# Designing a minibinder against a Shewanella CesT-family chaperone

A methionine sat at the heart of this site, on a helix near the N-terminus of a Tir chaperone (CesT) family protein from Shewanella. Every structure and binding effect described here was computed, not measured.

Target sequence: MKNKKFTLLMMEFTQLVQGSSLLLDENHALLCDFDEMSCRIEDGVRVGLNDSILIMISMGGGPFQSEVALRINADFSLSSDGYIAQFQSEEYFFVRGIPLPEHPQALLKTLSNTLDIAKTLKQELSLHVAN

Starting minibinder: MKELKSLDDINYEELYEIFDGSKEDIEIIVRQTAWAINQGMSLDEAISNVMFIMEHLYDLSDEDKAKVKALTTLIYNYLQ

Predicted starting complex, target first:
């Protein structure tokens, strides 16, 4: 079943930033790159979040320490309303769940802010790596 | 030189009565037609763009496709 509002938002977002056709993967997620960081945007319904999206920014695979990530997650001045996670790979993501943006410009604004946070958190993770 | 009218000037209530479709769908088609014009698309290109969007949102019958084409054409000509 397609989520019409999510699909329309992704198509209009692609028009705003790329001017090209929308490419959703097998899980109906938009994959894109901004500032050399891989971004994944998906409908929150897959994880039980209604009228929401998940933004996931790759921060790479390390060598980061998971204990540092947990401490960053507890510091709202650093992580804001998101969190650092690993899923089934060694890759670290900054994850944010937000209400479905009203229009593509709002998504771009939120995505830009999320990218800035992820860059800062990647730097914090890098300061605490083992030599 | 093209004179584009504002989307705020469109009388949507008249469009809803003329095109027996959902209010939301009519607004999508108007917005997408305006976008296509701003990209410099021809009428045929604008119809293709709007049809692409609508086909990703719905399973369109041939009757539905004819309505999308007709509304796109009307709005394209209005905004010129």
């Amino acid at each position: 079943m397609k989520n019409k509002k999510f699909t329309l938002l992704m198509m209009e977002f692609t028009q705003l930033v790329q001017g090209s056709s929308l490419l959703l993967d097998e899980n109906h997620a938009l994959l894109c790159d901004f500032d050399e960081m891989s971004c994944r945007i998906e409908d929150g319904v897959r994880v039980g979040l209604n009228d929401s999206i998940l933004i996931m920014i790759s921060m790479g695979g390390g060598p980061f320490q998971s204990e540092v990530a947990l401490r960053i997650n507890a510091d709202f001045s650093l992580s804001s309303d998101g969190y650092i996670a690993q899923f089934q790979s060694e890759e670290y993501f900054f994850v944010r769940g937000i209400p479905l943006p009203e229009h593509p410009q709002a998504l771009l604004k939120t995505l830009s802010n999320t990218l800035d946070i992820a860059k800062t958190l990647k730097q914090e993770l890098s300061l605490h790596v083992a030599n | 030189m093209k004179e584009l009218k504002s989307l705020d000037d469109i009388n949507y209530e008249e469009l809803y009565e003329i095109f027996d479709g959902s209010k939301e769908d009519i607004e999508i088609i108007v917005r997408q037609t305006a976008w296509a014009i701003n990209q410099g698309m021809s009428l045929d290109e604008a119809i293709s763009n709007v049809m692409f969007i609508m086909e990703h949102l719905y399973d369109l019958s041939d009757e539905d496709k004819a309505k999308v084409k007709a509304l796109t054409t009307l709005i394209y000509n209005y905004l010129q």

Target residues are always labelled as such; all others are the binder's. Initially, F52, I53 and H56 on helix 3 surrounded that methionine, target M11, while L57 and Y58 reached target K4. From helix 2, I28 met target L8, and R31, Q32 and W35 engaged target E12 and Q15. Each mutant was built from, and compared with, the best design so far, called the working design.

## E24D, R31H, N49Q

In the E24D/R31H/N49Q mutant, the predicted interaction was greatly weakened. No reliable complex emerged. E24 and N49 had only grazed the target, but R31 had formed a salt bridge with target E12, which a shorter, mostly neutral histidine probably could not sustain.

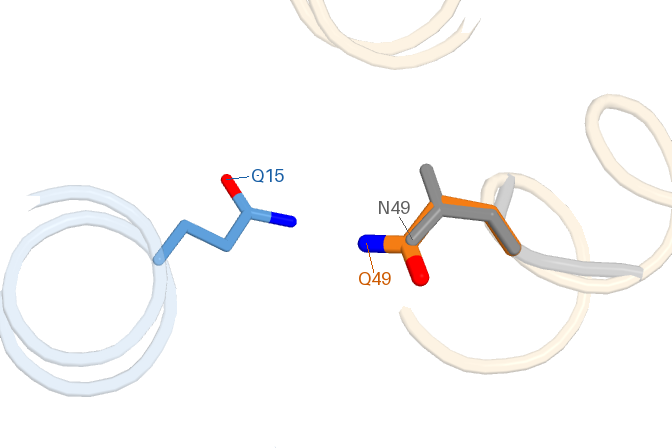
N49Q near target Q15, overlaid on the earlier pose, with the old side chain gray, the new orange and target residues blue. Only one of the repeated predictions is pictured each time, with dashes for its possible hydrogen bonds; a bond that most other predictions lack is treated as absent in the text.

## Q32M, I53M, L57V

Following Q32M, I53M and L57V, modelled binding was sharply reduced. The binder's placement became uncertain. Methionine lacked the amide through which Q32 had hydrogen-bonded to target E12 and Q15, while valine shortened the side chain lying against target K4, T7 and L8.

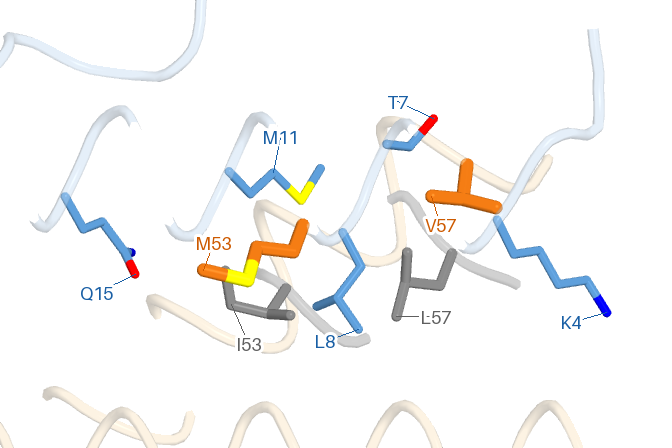
L57V and I53M with target K4, T7, L8, M11 and Q15.

## W35H, F52Y, Y58D

Predicted affinity following W35H, F52Y and Y58D turned out lower. H35 still met target Q15, and Y52 still met target M11. However, D58 lost the loop tyrosine's hydrogen bond and packing with target K4, suggesting that opposite charge alone was not enough.

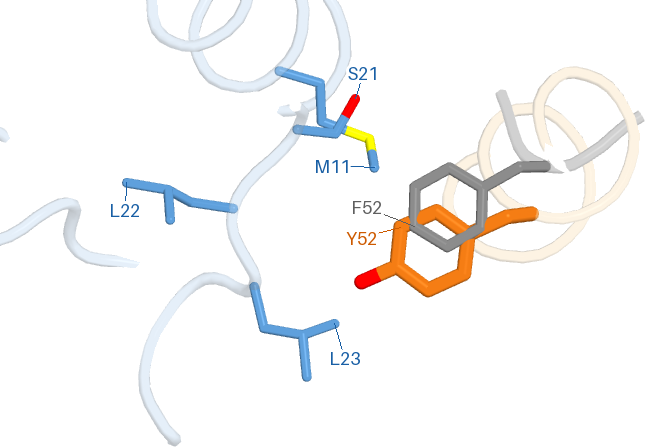
F52Y with target M11, S21, L22 and L23.

## R31Q, I53T, E55L

With R31Q, I53T and E55L, the computed interaction was much weaker. No convincing binding mode remained. Likely costs were the lost charge opposite target E12 and a small, polar threonine beside hydrophobic target M11; E55 had made no lasting contact.

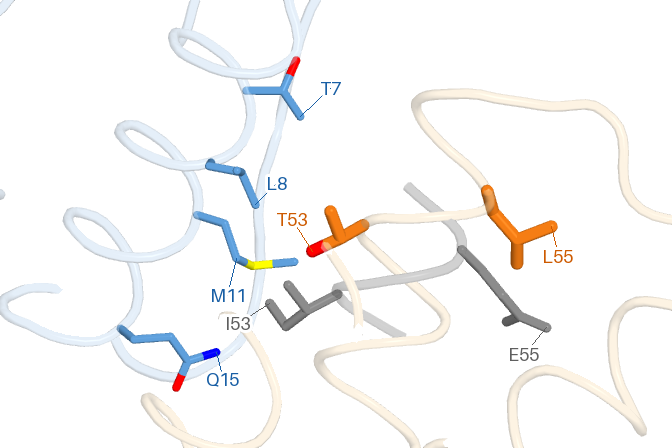
I53T and E55L with target T7, L8, M11 and Q15.

## I28F, N49V, L57I

After I28F, N49V and L57I, predicted binding fell steeply. The complex could not be modelled reliably. Both I28 and L57 had rested against target L8, so a bulky ring and a shifted branch point may have spoiled the fit despite staying hydrophobic.

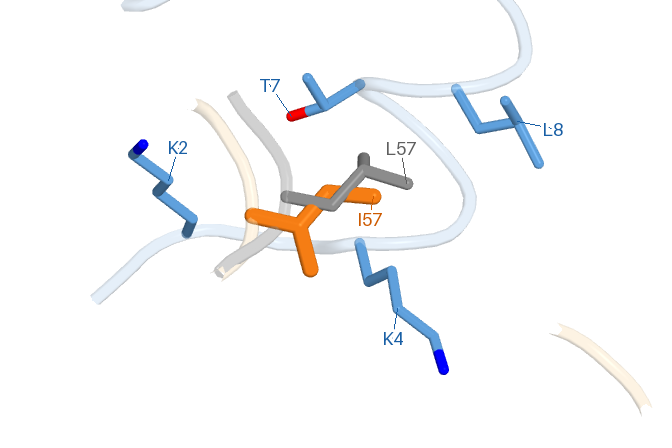
L57I overlaid on the earlier pose, with target K2, K4, T7 and L8.

## I28W, W35T

Expected affinity following I28W and W35T was far lower. No dependable pose was found. Tryptophan may have crowded target L8, while threonine removed the broad ring that had covered target Q15.

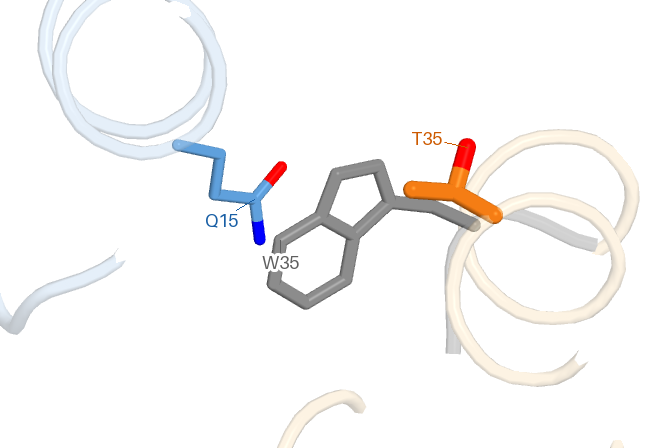
W35T overlaid on the earlier pose, beside target Q15.

## E24Y, H56I, Y58E

In the E24Y/H56I/Y58E mutant, the modelled interaction was severely weakened. Its docking was uncertain. H56 had touched target M11 and made a backbone hydrogen bond with target K2. As with aspartate, an acid at 58 brought no evident benefit near target K4.

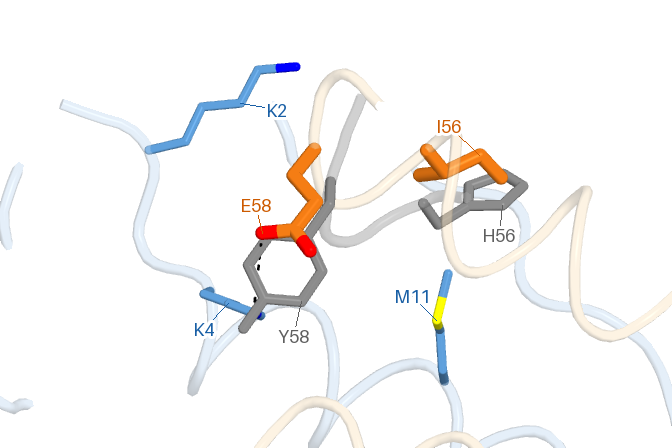
H56I and Y58E with target K2, K4 and M11.

## I18K, H56Q, Y58Q

Following I18K, H56Q and Y58Q, predicted binding was enhanced. This became the working design. Q56 kept target M11 and reached target L23, as did F52, while Q58 retained the hydrogen bond to target K4 without a ring. Position 18 stayed off the interface, so the wider hydrophobic contact plausibly helped, though no edit was isolated.

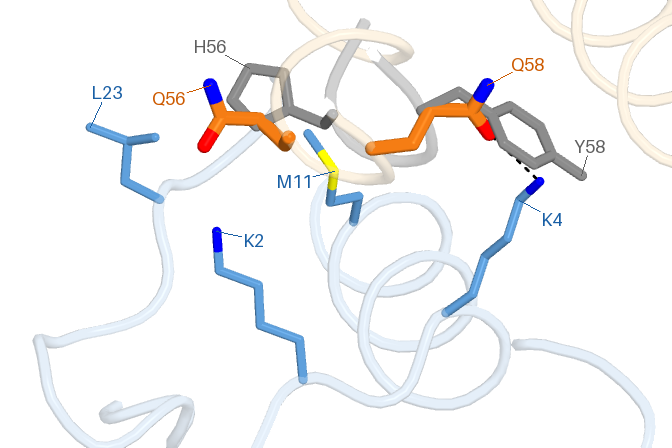
H56Q and Y58Q with target K2, K4, M11 and L23.

## D25W, Q32Y

Computed affinity following D25W and Q32Y dropped a long way. The binder found no trustworthy position. Large rings had replaced two polar anchors on helix 2: D25's salt bridge with target K4 and Q32's hydrogen bonds to target E12 and Q15.

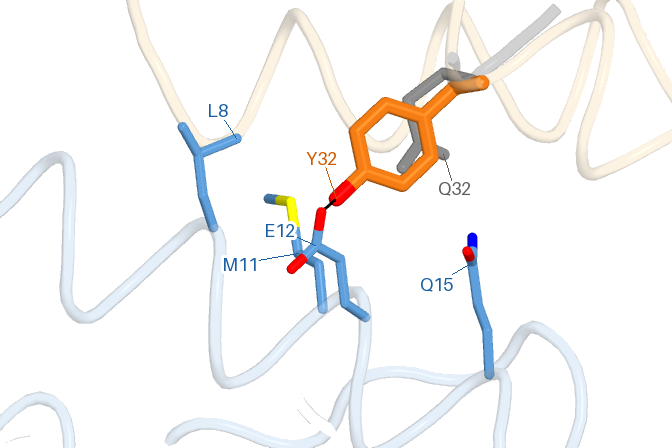
Q32Y with target L8, M11, E12 and Q15.

## I28V, L57M, Q58K

With I28V, L57M and Q58K, the predicted interaction was greatly weakened. V28 still touched target L8, but M57 lost target T7. K58 exchanged a hydrogen bond for a positive charge beside target K4, presumably causing repulsion.

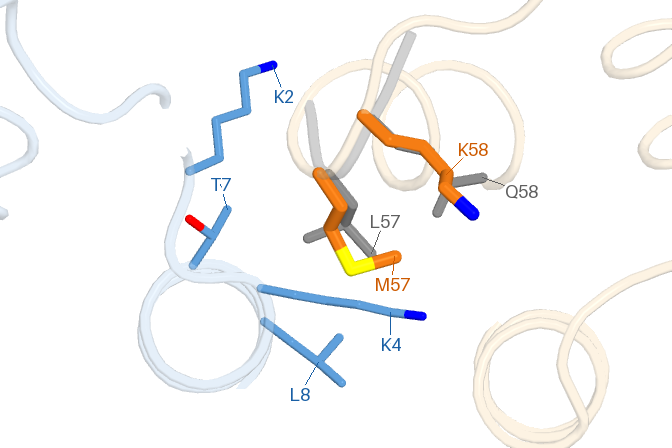
L57M and Q58K with target K2, K4, T7 and L8.

## L4K, E14G, I53F

After L4K, E14G and I53F, modelled binding improved. All three were carried forward. I53 had met only target M11, whereas F53 spread across target L8, M11 and E12, although F52 lost target M11. Binder positions 4 and 14 made no stable contact, making the ring's broader coverage the likeliest explanation.

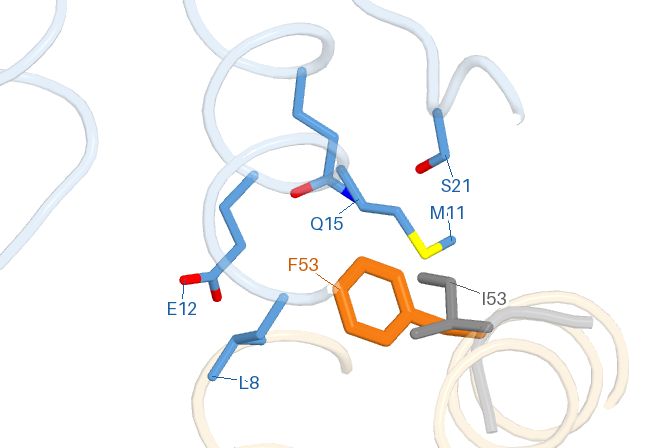
I53F with target L8, M11, E12, Q15 and S21.

## F52K, L57Q

Predicted affinity following F52K and L57Q turned out much lower. No credible complex formed. F52 no longer held a persistent contact, but L57 did, and a polar amide probably suited its hydrophobic niche against target T7 and L8 poorly.

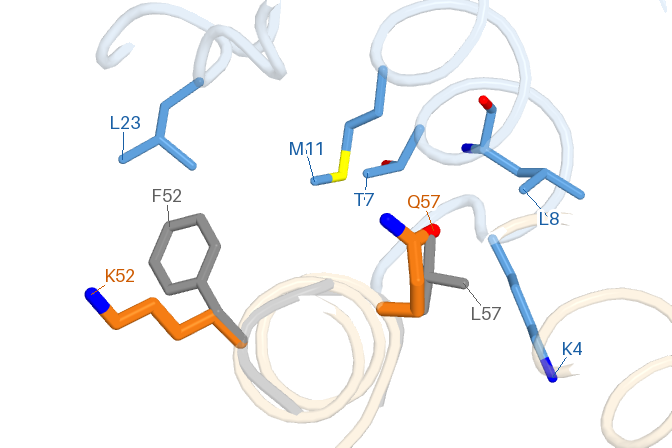
L57Q and F52K overlaid on the earlier pose, with target K4, T7, L8, M11 and L23.

## E24D, W35D, F53L

In the E24D/W35D/F53L mutant, the computed interaction deteriorated badly. The pose was unresolved. Two rings disappeared together, probably at a cost in buried surface: W35, by then spanning target Q15, G19 and S20, and F53, covering target L8, M11 and E12.

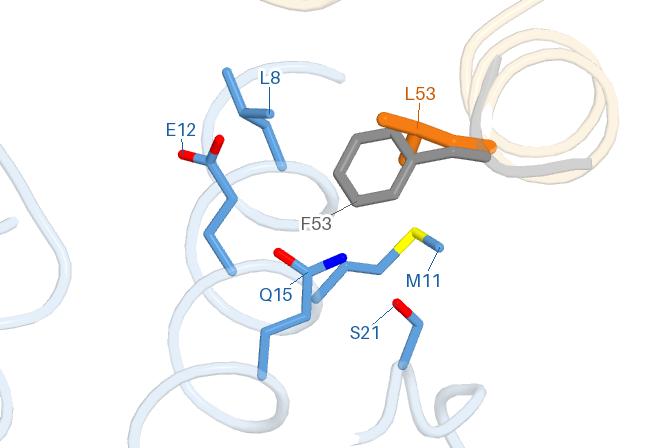
F53L overlaid on the earlier pose, with target L8, M11, E12, Q15 and S21.

## Q32M, F52E

Following Q32M and F52E, predicted binding was strongly reduced. The binder shifted, and M32 lay against target L8 and M11 instead of hydrogen-bonding to target E12 and Q15. E52 stayed unengaged. New contacts, including R31 against target L8, evidently did not compensate. Q32's hydrogen bonds may have kept the helices in register.

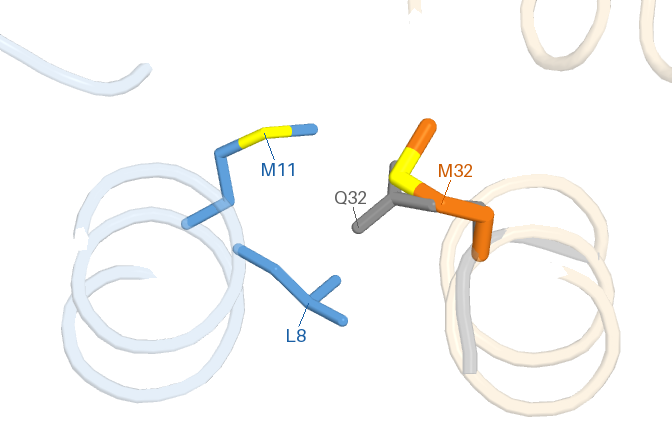
Q32M with target L8 and M11, the old binder overlaid on the new pose.

## R31P, F52K, L57M

Expected affinity following R31P, F52K and L57M was far lower. No reliable arrangement emerged. Proline removed the salt bridge to target E12 and probably distorted helix 2, while L57's packing on the target helix was again put at risk.

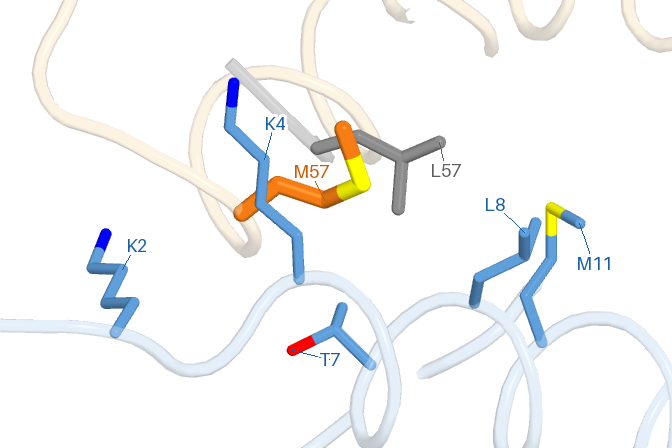
L57M with target K2, K4, T7, L8 and M11.

## F52L, E55D, L57V

With F52L, E55D and L57V, the modelled interaction was much weaker. Positions 52 and 55 lacked steady contacts before and after. V57 kept target K4 and L8 but, like methionine earlier, missed target T7, hinting that leucine's exact shape mattered.

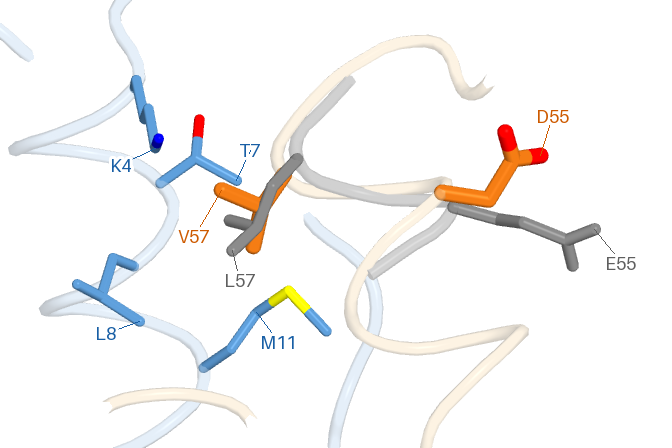
L57V and E55D with target K4, T7, L8 and M11.

## M51I, F52W

After M51I and F52W, predicted binding was enhanced. The pair joined the working design. Where F52 had lost its hold, W52 reached target M11, S21 and L23, although F53 gave up target E12. Position 51 stayed out of contact, so the larger indole, bridging the target's helix and loop, probably supplied the gain.

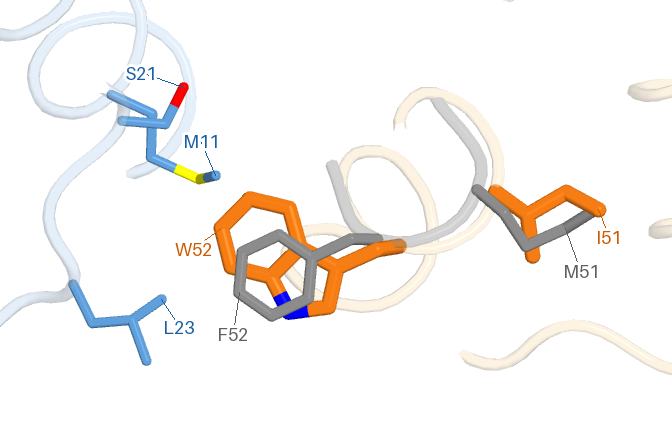
F52W and M51I with target M11, S21 and L23.

## V30G, K69A, Y78F

Computed affinity following V30G, K69A and Y78F was essentially unchanged. None of these positions, on helices 2 and 4, engaged the target before or after. The edits were not kept.

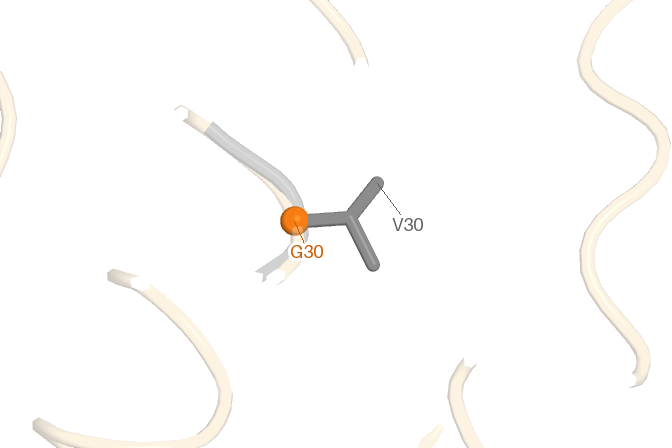
V30G, with no target residue close enough to draw.

## K2I, E17K, N49H

In the K2I/E17K/N49H mutant, the predicted interaction was roughly preserved. Binder positions 2 and 17 remained off the interface, and H49 merely brushed target Q15 and S21, apparently too lightly to matter. The working design stood.

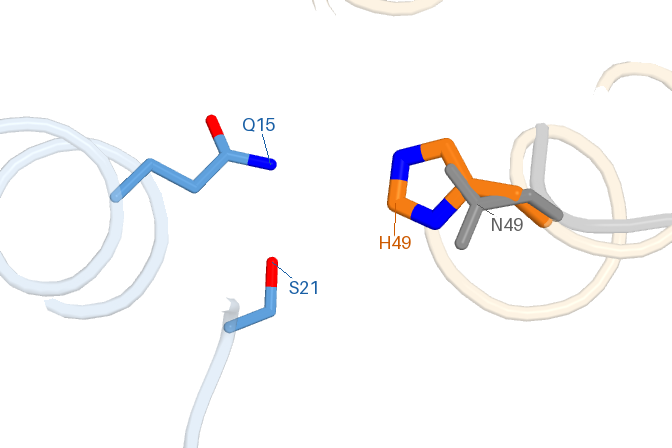
N49H with target Q15 and S21.

## The final design

The best design carried L4K, E14G, I18K, M51I, F52W, I53F, H56Q and Y58Q. Its interface was confidently modelled, and it was predicted to bind far better than the start.

Final sequence: MKEKKSLDDINYEGLYEKFDGSKEDIEIIVRQTAWAINQGMSLDEAISNVIWFMEQLQDLSDEDKAKVKALTTLIYNYLQ

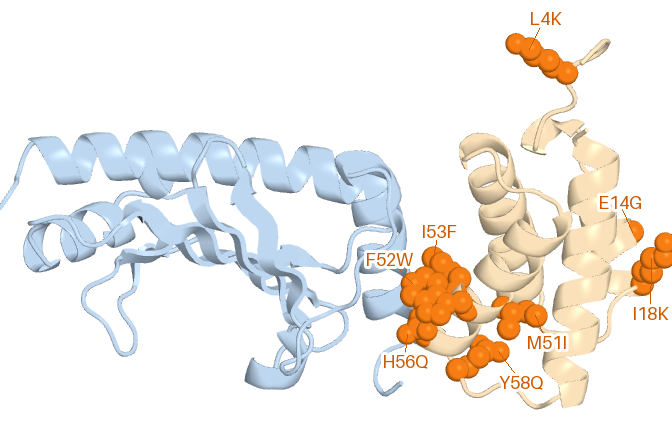
The final complex, with the target pale blue, the binder pale orange and side chains differing from the start as orange spheres.

## What this target wants

The predictions favored broad packing around target M11: tryptophan at 52, extending to target S21 and L23; phenylalanine at 53, extending to target L8; and glutamine at 56, also touching target L23. They favored keeping I28 against target L8, L57 against target K4, T7 and L8, and W35 over target Q15 and S20.

Around this core, they favored matched polar partners: D25 and neutral Q58 for target K4, R31 for target E12, and Q32 for target E12 and Q15.

Changes to avoid included charge at 58, smaller or charged side chains at 52, rings at 28, and any replacement tried for R31, Q32, W35 or L57, even a conservative one. Because edits always came in groups, these preferences remained inferences rather than isolated effects.